The starting design is a 69-residue minibinder against a DUF6036 domain-containing protein from Cohnella.

Target sequence: MEPFELEGPEPYTTRESILELFEAVDADLQEQKPIEVFVVGYSAIVLARKNNRGSNDVDIIPSRFSRVFSRHGLEVFDEHYFYFPEGYKDRAVEVERKFACLAVKVVDAHDIWFSKLAAYRSKDKVDMIEMIREGVVDPSILDTMFERWNAHWFNGSAELSANYAEVRHCDSPDRHS

Starting binder sequence: FKMKVREDTKLDKSKLKALYDKLEQYGYVSAEVLSQEPLYIYARLTNKDGIEFPWEIWDENGLLKAKIQ

Predicted structure:
Amino acid sequence: MEPFELEGPEPYTTRESILELFEAVDADLQEQKPIEVFVVGYSAIVLARKNNRGSNDVDIIPSRFSRVFSRHGLEVFDEHYFYFPEGYKDRAVEVERKFACLAVKVVDAHDIWFSKLAAYRSKDKVDMIEMIREGVVDPSILDTMFERWNAHWFNGSAELSANYAEVRHCDSPDRHS
Amino acid sequence: FKMKVREDTKLDKSKLKALYDKLEQYGYVSAEVLSQEPLYIYARLTNKDGIEFPWEIWDENGLLKAKIQ
């Protein structure tokens, strides 16, 4: 008997295995009309980066409900859960894989970054700093998006302004912990 | 396989050792601790194929839990 509880014992996803998961979902759906699926969360970063990273959870916002999604282990969210900047659907990029029923679109890394700012958990801060350092997001683009985003969702929260500044300027020599 | 965890961790070291043995059985060969709080670790684990995975390890009411993100 093990002295811990472990969830997700198999490494699940690289870019290719995520795409293969969507192929299996697509085959099971048998829909006549396409379903848009917006990939969010860490898997969106995995798909966008084309690097040697993986994830277990594949989080989606589908345009229509289907029980097939959860049957294949996809986690389905309401889009308002993430607090994306306005226009995120237009910034999303369709993956380079064709499907019969699905249109799989990856939410832009800048939109993902702001969803992490809204949540601001310890892991979110780490991921946000890493995304800046690795060039996944452009800090000048973040600067153009922040004030409207904060006003839209949070009525110009001073706490979020402080949190934004903390992460946005994390590489300053004067910001020691 | 081991993680370099800071001394201020309050996670049970013997339970962590058992977890490391299990993670090694899954094929993980190295880890980098990305963030640590007394009862929480966020780490990047690398498997034998060089693929990196984000893991959370924490104590929940005396139970050590671990989850791949």
């Amino acid at each position: 008997m093990e002295p811990f509880e472990l969830e997700g014992p198999e490494p699940y996803t690289t870019r290719e295995s995520i795409l293969e998961l969507f192929e299996a979902v697509d085959a099971d759906l048998q829909e006549q009309k396409p379903i848009e699926v917006f990939v969010v969360g860490y898997s969106a970063i995995v798909l966008a980066r084309k690097n040697n990273r993986g994830s277990n959870d594949v989080d989606i916002i589908p345009s229509r409900f289907s029980r097939v999604f959860s049957r294949h282990g996809l986690e389905v969210f309401d889009e308002h859960y993430f607090y994306f900047p306005e226009g995120y659907k237009d910034r999303a990029v369709e993956v380079e894989r064709k499907f019969a029923c699905l249109a799989v679109k990856v939410v832009d890394a800048h939109d993902i970054w702001f969803s992490k700012l809204a949540a601001y958990r310890s892991k979110d801060k780490v991921d946000m700093i890493e995304m800046i350092r690795e060039g996944v997001v452009d800090p000048s683009i973040l600067d153009t998006m922040f004030e409207r985003w904060n006003a839209h969702w949070f009525n110009g929260s001073a706490e979020l302004s402080a949190n934004y500044a903390e992460v946005r300027h994390c590489d300053s020599p004067d910001r020691h912990s | 396989f081991k993680m370099k965890v800071r001394e201020d961790t309050k996670l049970d070291k013997s339970k962590l050792k058992a977890l490391y043995d299990k993670l090694e059985q899954y094929g993980y060969v190295s880890a980098e601790v990305l963030s640590q709080e007394p009862l929480y670790i966020y780490a990047r684990l690398t498997n034998k194929d060089g693929i990196e995975f984000p893991w959370e390890i924490w104590d929940e009411n005396g139970l050590l839990k671990a989850k791949i993100q």

All structures and outcomes here are computed, and none comes from measurement.

The binder's fourth strand pairs, backbone to backbone, with target Glu5 and Glu7, while its first helix covers target Pro3, Phe4, Leu6 and Pro9. Its third strand follows the target loop from Asn52 to Gly54. Side chains of its first two strands meet a target helix bearing Ser122, Lys123, Val126, Asp127 and Glu130. Each round applies swaps to the parent, the best binder so far, which changes only where stated.

## Round 1

F53Y+L63F+A66K likely disfavors complex formation strongly. In the parent, binder Phe53 rests on target Pro11 and Gly54, binder Leu63 touches target Glu5, and binder Ala66 pairs with the target strand. The variant cannot be placed reliably on the target. A long, charged lysine may disturb the strand pairing, but any of the swaps could be responsible.

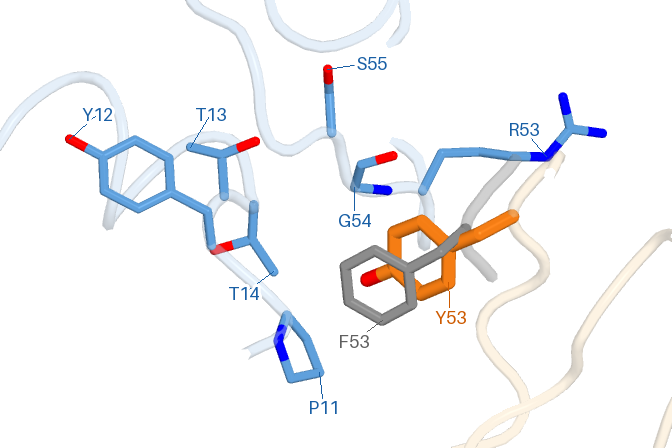
F53Y, with the variant overlaid on the parent's pose, is shown near target Pro11, Thr13 and Gly54 (old side chain gray, new orange, target residues blue). These views use one predicted model apiece and draw its polar contacts as dashes; a bond that most other predictions lack is treated as absent in the text.

## Round 2

K22Y+E52H+W55V is expected to leave binding about as it is. Binder Tyr22 keeps the contact with target Phe4 and adds target Glu2 and Leu6. Binder His52 retains the backbone hydrogen bonds but loses the salt bridge to target Arg53, and binder Val55 lacks the tryptophan's contact with target Leu6. These changes may cancel, or each may matter little.

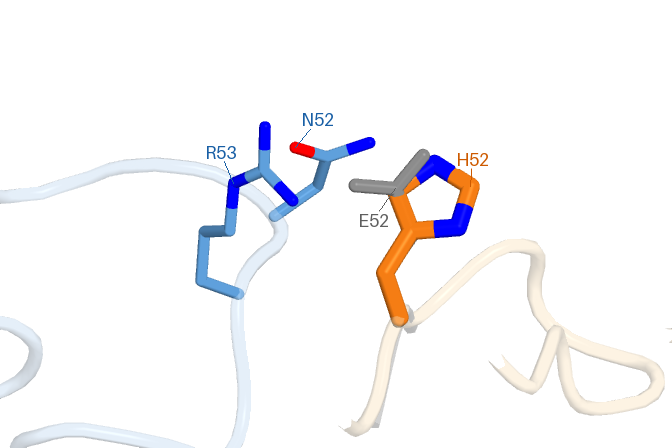
E52H is shown beside target Asn52 and Arg53.

## Round 3

For S35L+P54F+W55M, the predicted verdict is highly favorable, and this variant becomes the parent. Binder Leu35 replaces a hydrogen bond to target Ser122 with packing. Binder Phe54 lies against target Arg53 and Glu130, whereas proline touched target Tyr42. Binder Met55 has no lasting contact where tryptophan met target Leu6. Elsewhere, binder Tyr28 gains a hydrogen bond to the backbone of target Pro9. Proline fits strands poorly, so its removal may help, although no single swap can be credited.

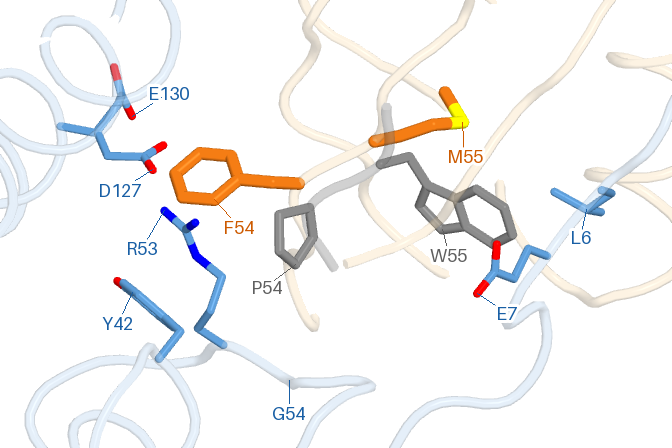
P54F+W55M is shown with target Leu6, Tyr42, Arg53 and Glu130.

## Round 4

Incorporating E52Q is predicted to make little difference to affinity. Binder Gln52 gives up the salt bridge to target Arg53 but also removes a negative charge near target Glu134. Its backbone still bonds to target Asn52 and Gly54, which suggests that the main chain matters most here.

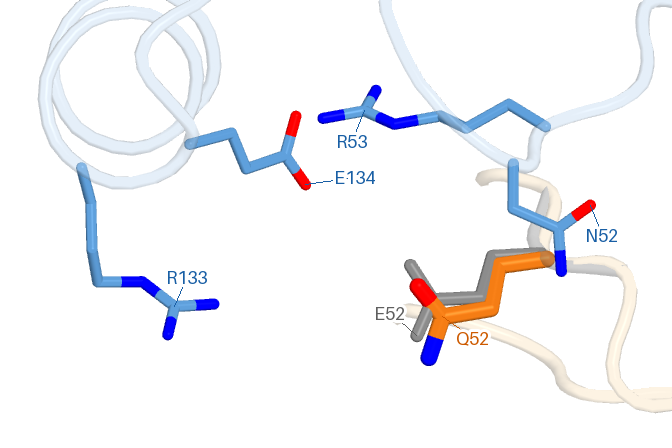
E52Q is shown with target Asn52, Arg53 and Glu134.

## Round 5

With L23I+A66S in place, the binder is predicted to hold the target more loosely. Binder Ile23, in the first helix, loses leucine's contact with target Leu6. Binder Ser66 preserves the strand pairing and now touches that same leucine. Poorer helix packing or a hydroxyl beside a hydrophobic side chain could explain the loss.

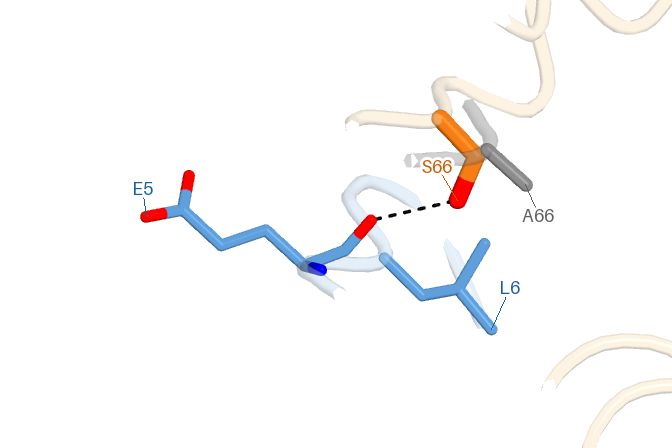
A66S is shown beside target Glu5 and Leu6.

## Round 6

According to the structural model, L63R leaves binding essentially unaffected. Binder Leu63 only packs against target Glu5. Arginine adds a salt bridge to it, a contact with target Phe4 and a hydrogen bond to the backbone of target Glu2. The cost of ordering and desolvating a flexible, charged side chain may offset these additions.

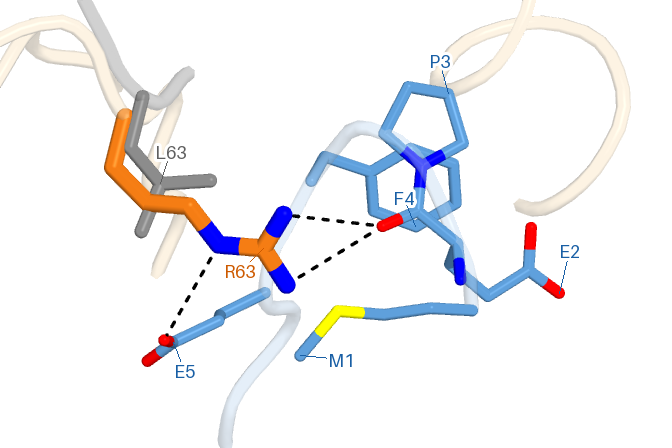
L63R is shown with target Glu2, Phe4 and Glu5.

## Round 7

Y26F likely has little effect on complex formation. Either ring at this binder helix position rests on target Leu6, Pro9 and Glu10, so the hydroxyl appears dispensable.

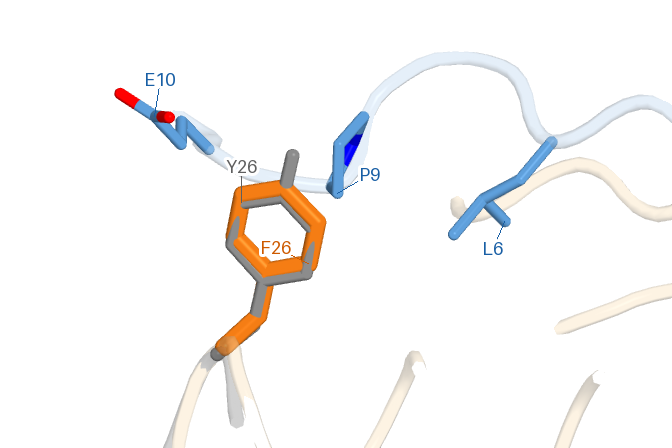
Y26F is shown with target Leu6, Pro9 and Glu10.

## Round 8

Y26M+Y42D+I51L is expected to weaken binding greatly. Binder Tyr42 lies across target Lys123, Val126 and Asp127 and hydrogen-bonds to the last. Aspartate only grazes the first two and brings negative charge toward an acidic residue, making it a plausible cause. However, binder Met26 also loses target Glu10, and binder Leu51 exchanges target Arg53 for target Thr14 and Asn52, so the effects cannot be separated.

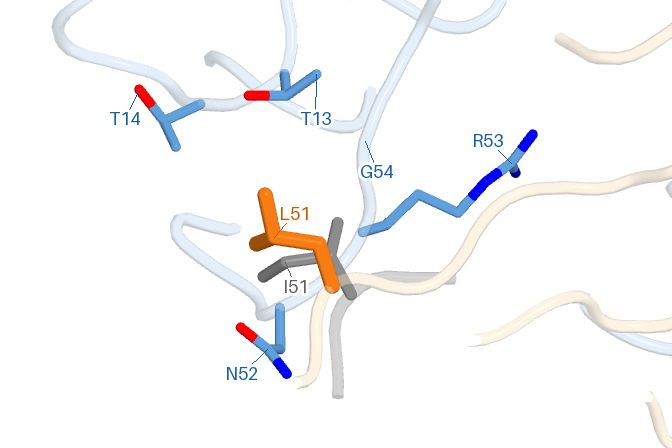
I51L is shown among target Thr13, Thr14, Asn52 and Arg53.

## Round 9

For E52Y+Q69R, the computed verdict is neutral. Binder Tyr52 keeps the backbone pairing, packs against target Arg53 in place of the salt bridge, and hydrogen-bonds to target Glu134. Binder Arg69 gains a salt bridge to target Asp127 but approaches target Lys116 and Lys123, where repulsion may cancel the benefit.

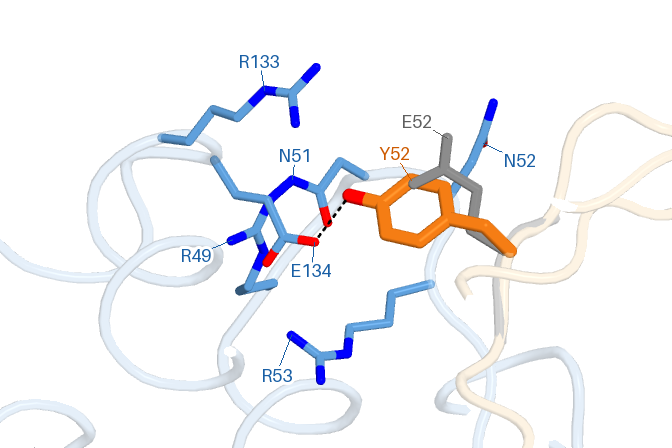
E52Y is shown with target Asn52, Arg53 and Glu134.

## Round 10

Incorporating L34Y+Y42A is predicted to reduce affinity sharply. In the parent, binder Leu34 and Tyr42 both lean on the target helix around Val126, while the variant has no dependable bound arrangement. Alanine removes the ring and its hydroxyl, and tyrosine may be too bulky at position 34. Together with round 8, this points to binder Tyr42 as an anchor, though neither round isolates it.

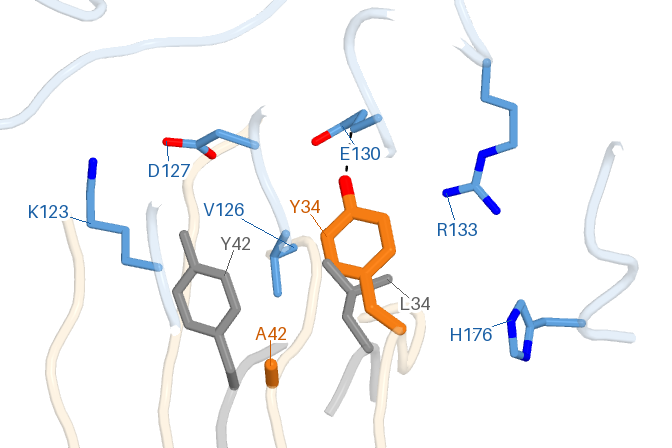
L34Y+Y42A is shown with target Lys123, Val126, Asp127 and Glu130.

## Round 11

Once it carries E56R+L64V, the binder is modelled to bind more loosely. Binder Arg56 still touches target Lys123 but cannot form glutamate's salt bridge. Binder Val64 retains both the backbone pairing with target Glu5 and the contact with target Phe4. Charge reversal is the more evident explanation, although the shorter valine may also pack less well.

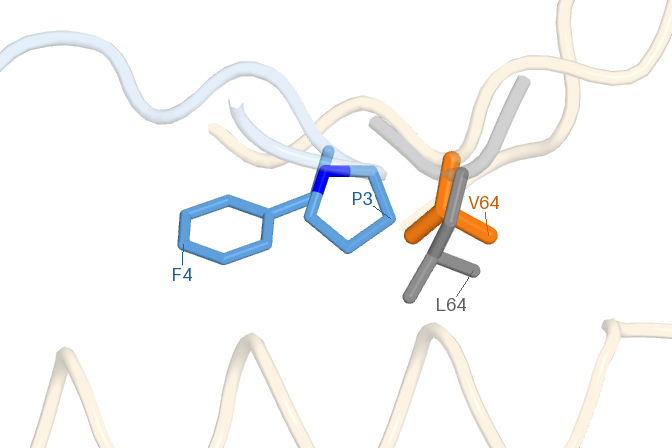
L64V is shown beside target Pro3 and Phe4.

## Round 12

In the structural model, Y20Q+R44K increases binding, and the variant becomes the parent. Binder Lys44 keeps arginine's salt bridge to target Glu130 and adds one to target Glu134, while remaining near target Arg133. Binder position 20 has no persistent target contact before or after. Lysine may suit the acidic patch better, but an indirect effect of Gln20 on the binder helix is also possible.

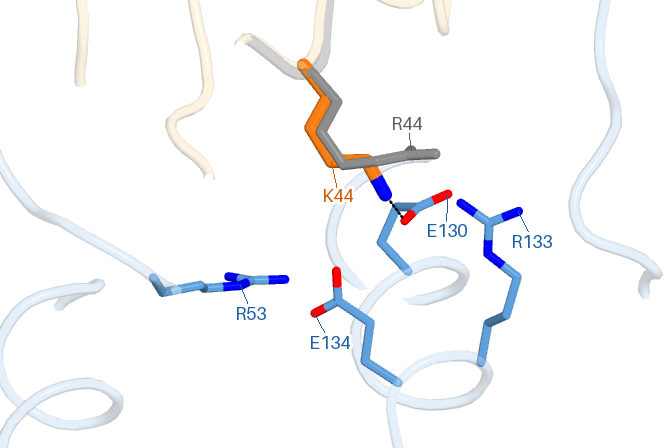
R44K is shown with target Glu130, Arg133 and Glu134.

## Round 13

K44R+E52Y likely leaves complex formation much the same. Restoring binder Arg44 removes the salt bridge to target Glu134, while binder Tyr52 gains hydrogen bonds to target Asn51 and Glu134. The tyrosine may compensate, or the choice between lysine and arginine may matter little.

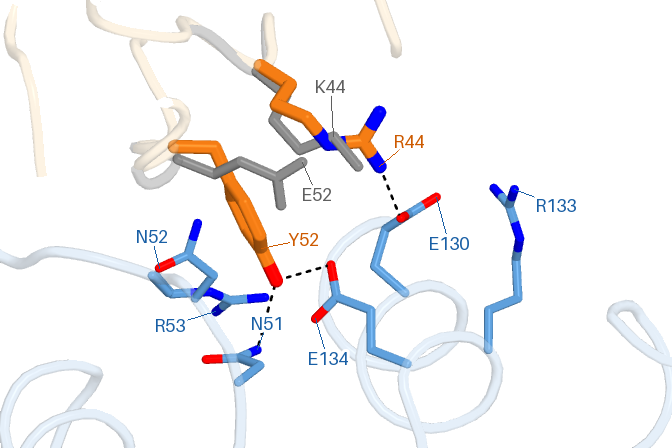
K44R+E52Y is shown with target Asn51, Arg53, Glu130 and Glu134.

## Round 14

L35Y+Q69R is expected to weaken binding. Binder Tyr35 adds a hydrogen bond to target Ser122 and a contact with target Val126. Binder Arg69 again pairs with target Asp127 close to target Lys116 and Lys123. The contacts do not clearly explain the loss, especially as Q69R is part of a neutral pair in round 9.

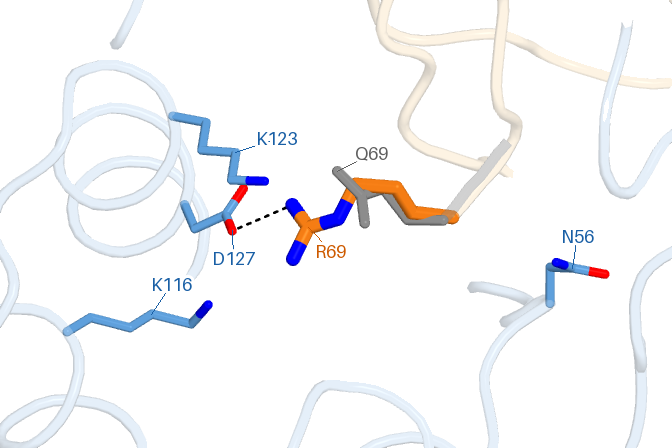
Q69R is shown with target Asn56, Lys116, Lys123 and Asp127.

## Round 15

For F53V, the predicted verdict is favorable, and the swap passes into the parent. Binder Val53 keeps the contacts with target Pro11 and Gly54 but no longer reaches target Thr13. Added contacts do not account for the gain. Valine's preference for strands, or an easier fit between the target loops, may be the reason.

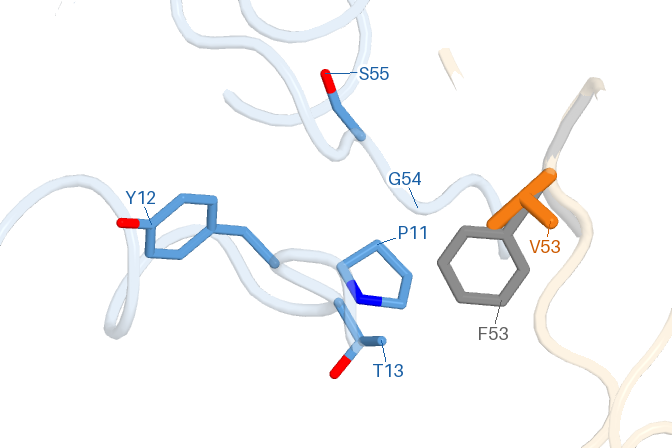
F53V is shown with target Pro11, Thr13 and Gly54.

## Round 16

Incorporating F54T is not predicted to alter affinity appreciably, and the parent is retained. Binder Thr54 replaces the ring's packing against target Arg53 and Glu130 with a hydrogen bond to that arginine. An aromatic residue therefore seems unnecessary here, consistent with a role for proline removal in round 3.

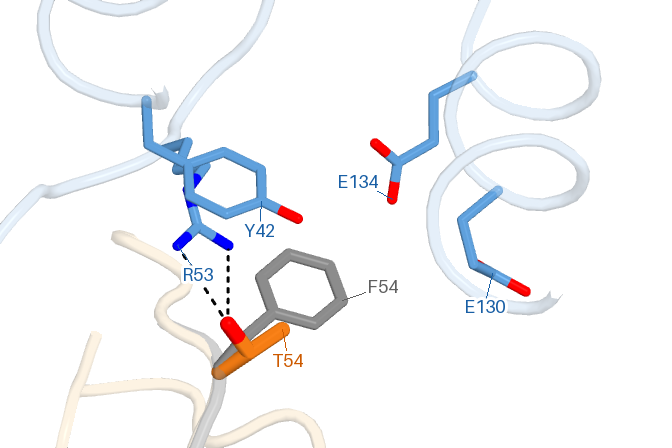
F54T is shown with target Arg53 and Glu130.

## The final design and what the target favors

The best design carries Y20Q+S35L+R44K+F53V+P54F+W55M, from rounds 3, 12 and 15. It is predicted to bind far better than the starting design, with a confidently modelled interface.

Final binder sequence: FKMKVREDTKLDKSKLKALQDKLEQYGYVSAEVLLQEPLYIYAKLTNKDGIEVFMEIWDENGLLKAKIQ

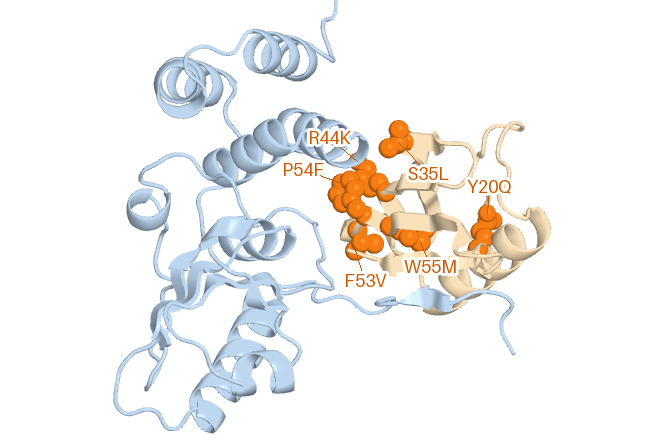
The final complex is shown with the target pale blue, the binder pale orange and the side chains that differ from the start as orange spheres.

The predictions favor a binder whose backbone pairs with target Glu5 and Glu7 through positions 64, 66 and 68, and with target Asn52 and Gly54 through position 52, where several side chains are tolerated. Hydrophobic cover for target Phe4 and Leu6 comes from binder Leu19, Leu23, Leu64 and either tyrosine or phenylalanine at 26. In the binder's third strand, valine is preferred to phenylalanine at 53, while phenylalanine and threonine serve similarly at 54.

Against the target helix, the favored binder has Tyr42 with leucines at 34 and 35, a positive residue at 44 facing target Glu130, and glutamate at 56 near target Lys123. Extra salt bridges or hydrogen bonds do not by themselves ensure a predicted gain. The predictions argue most strongly against small replacements for binder Tyr42, and also against lysine or serine at 66 and a positive charge at 56, although each of these cautions rests on combined swaps.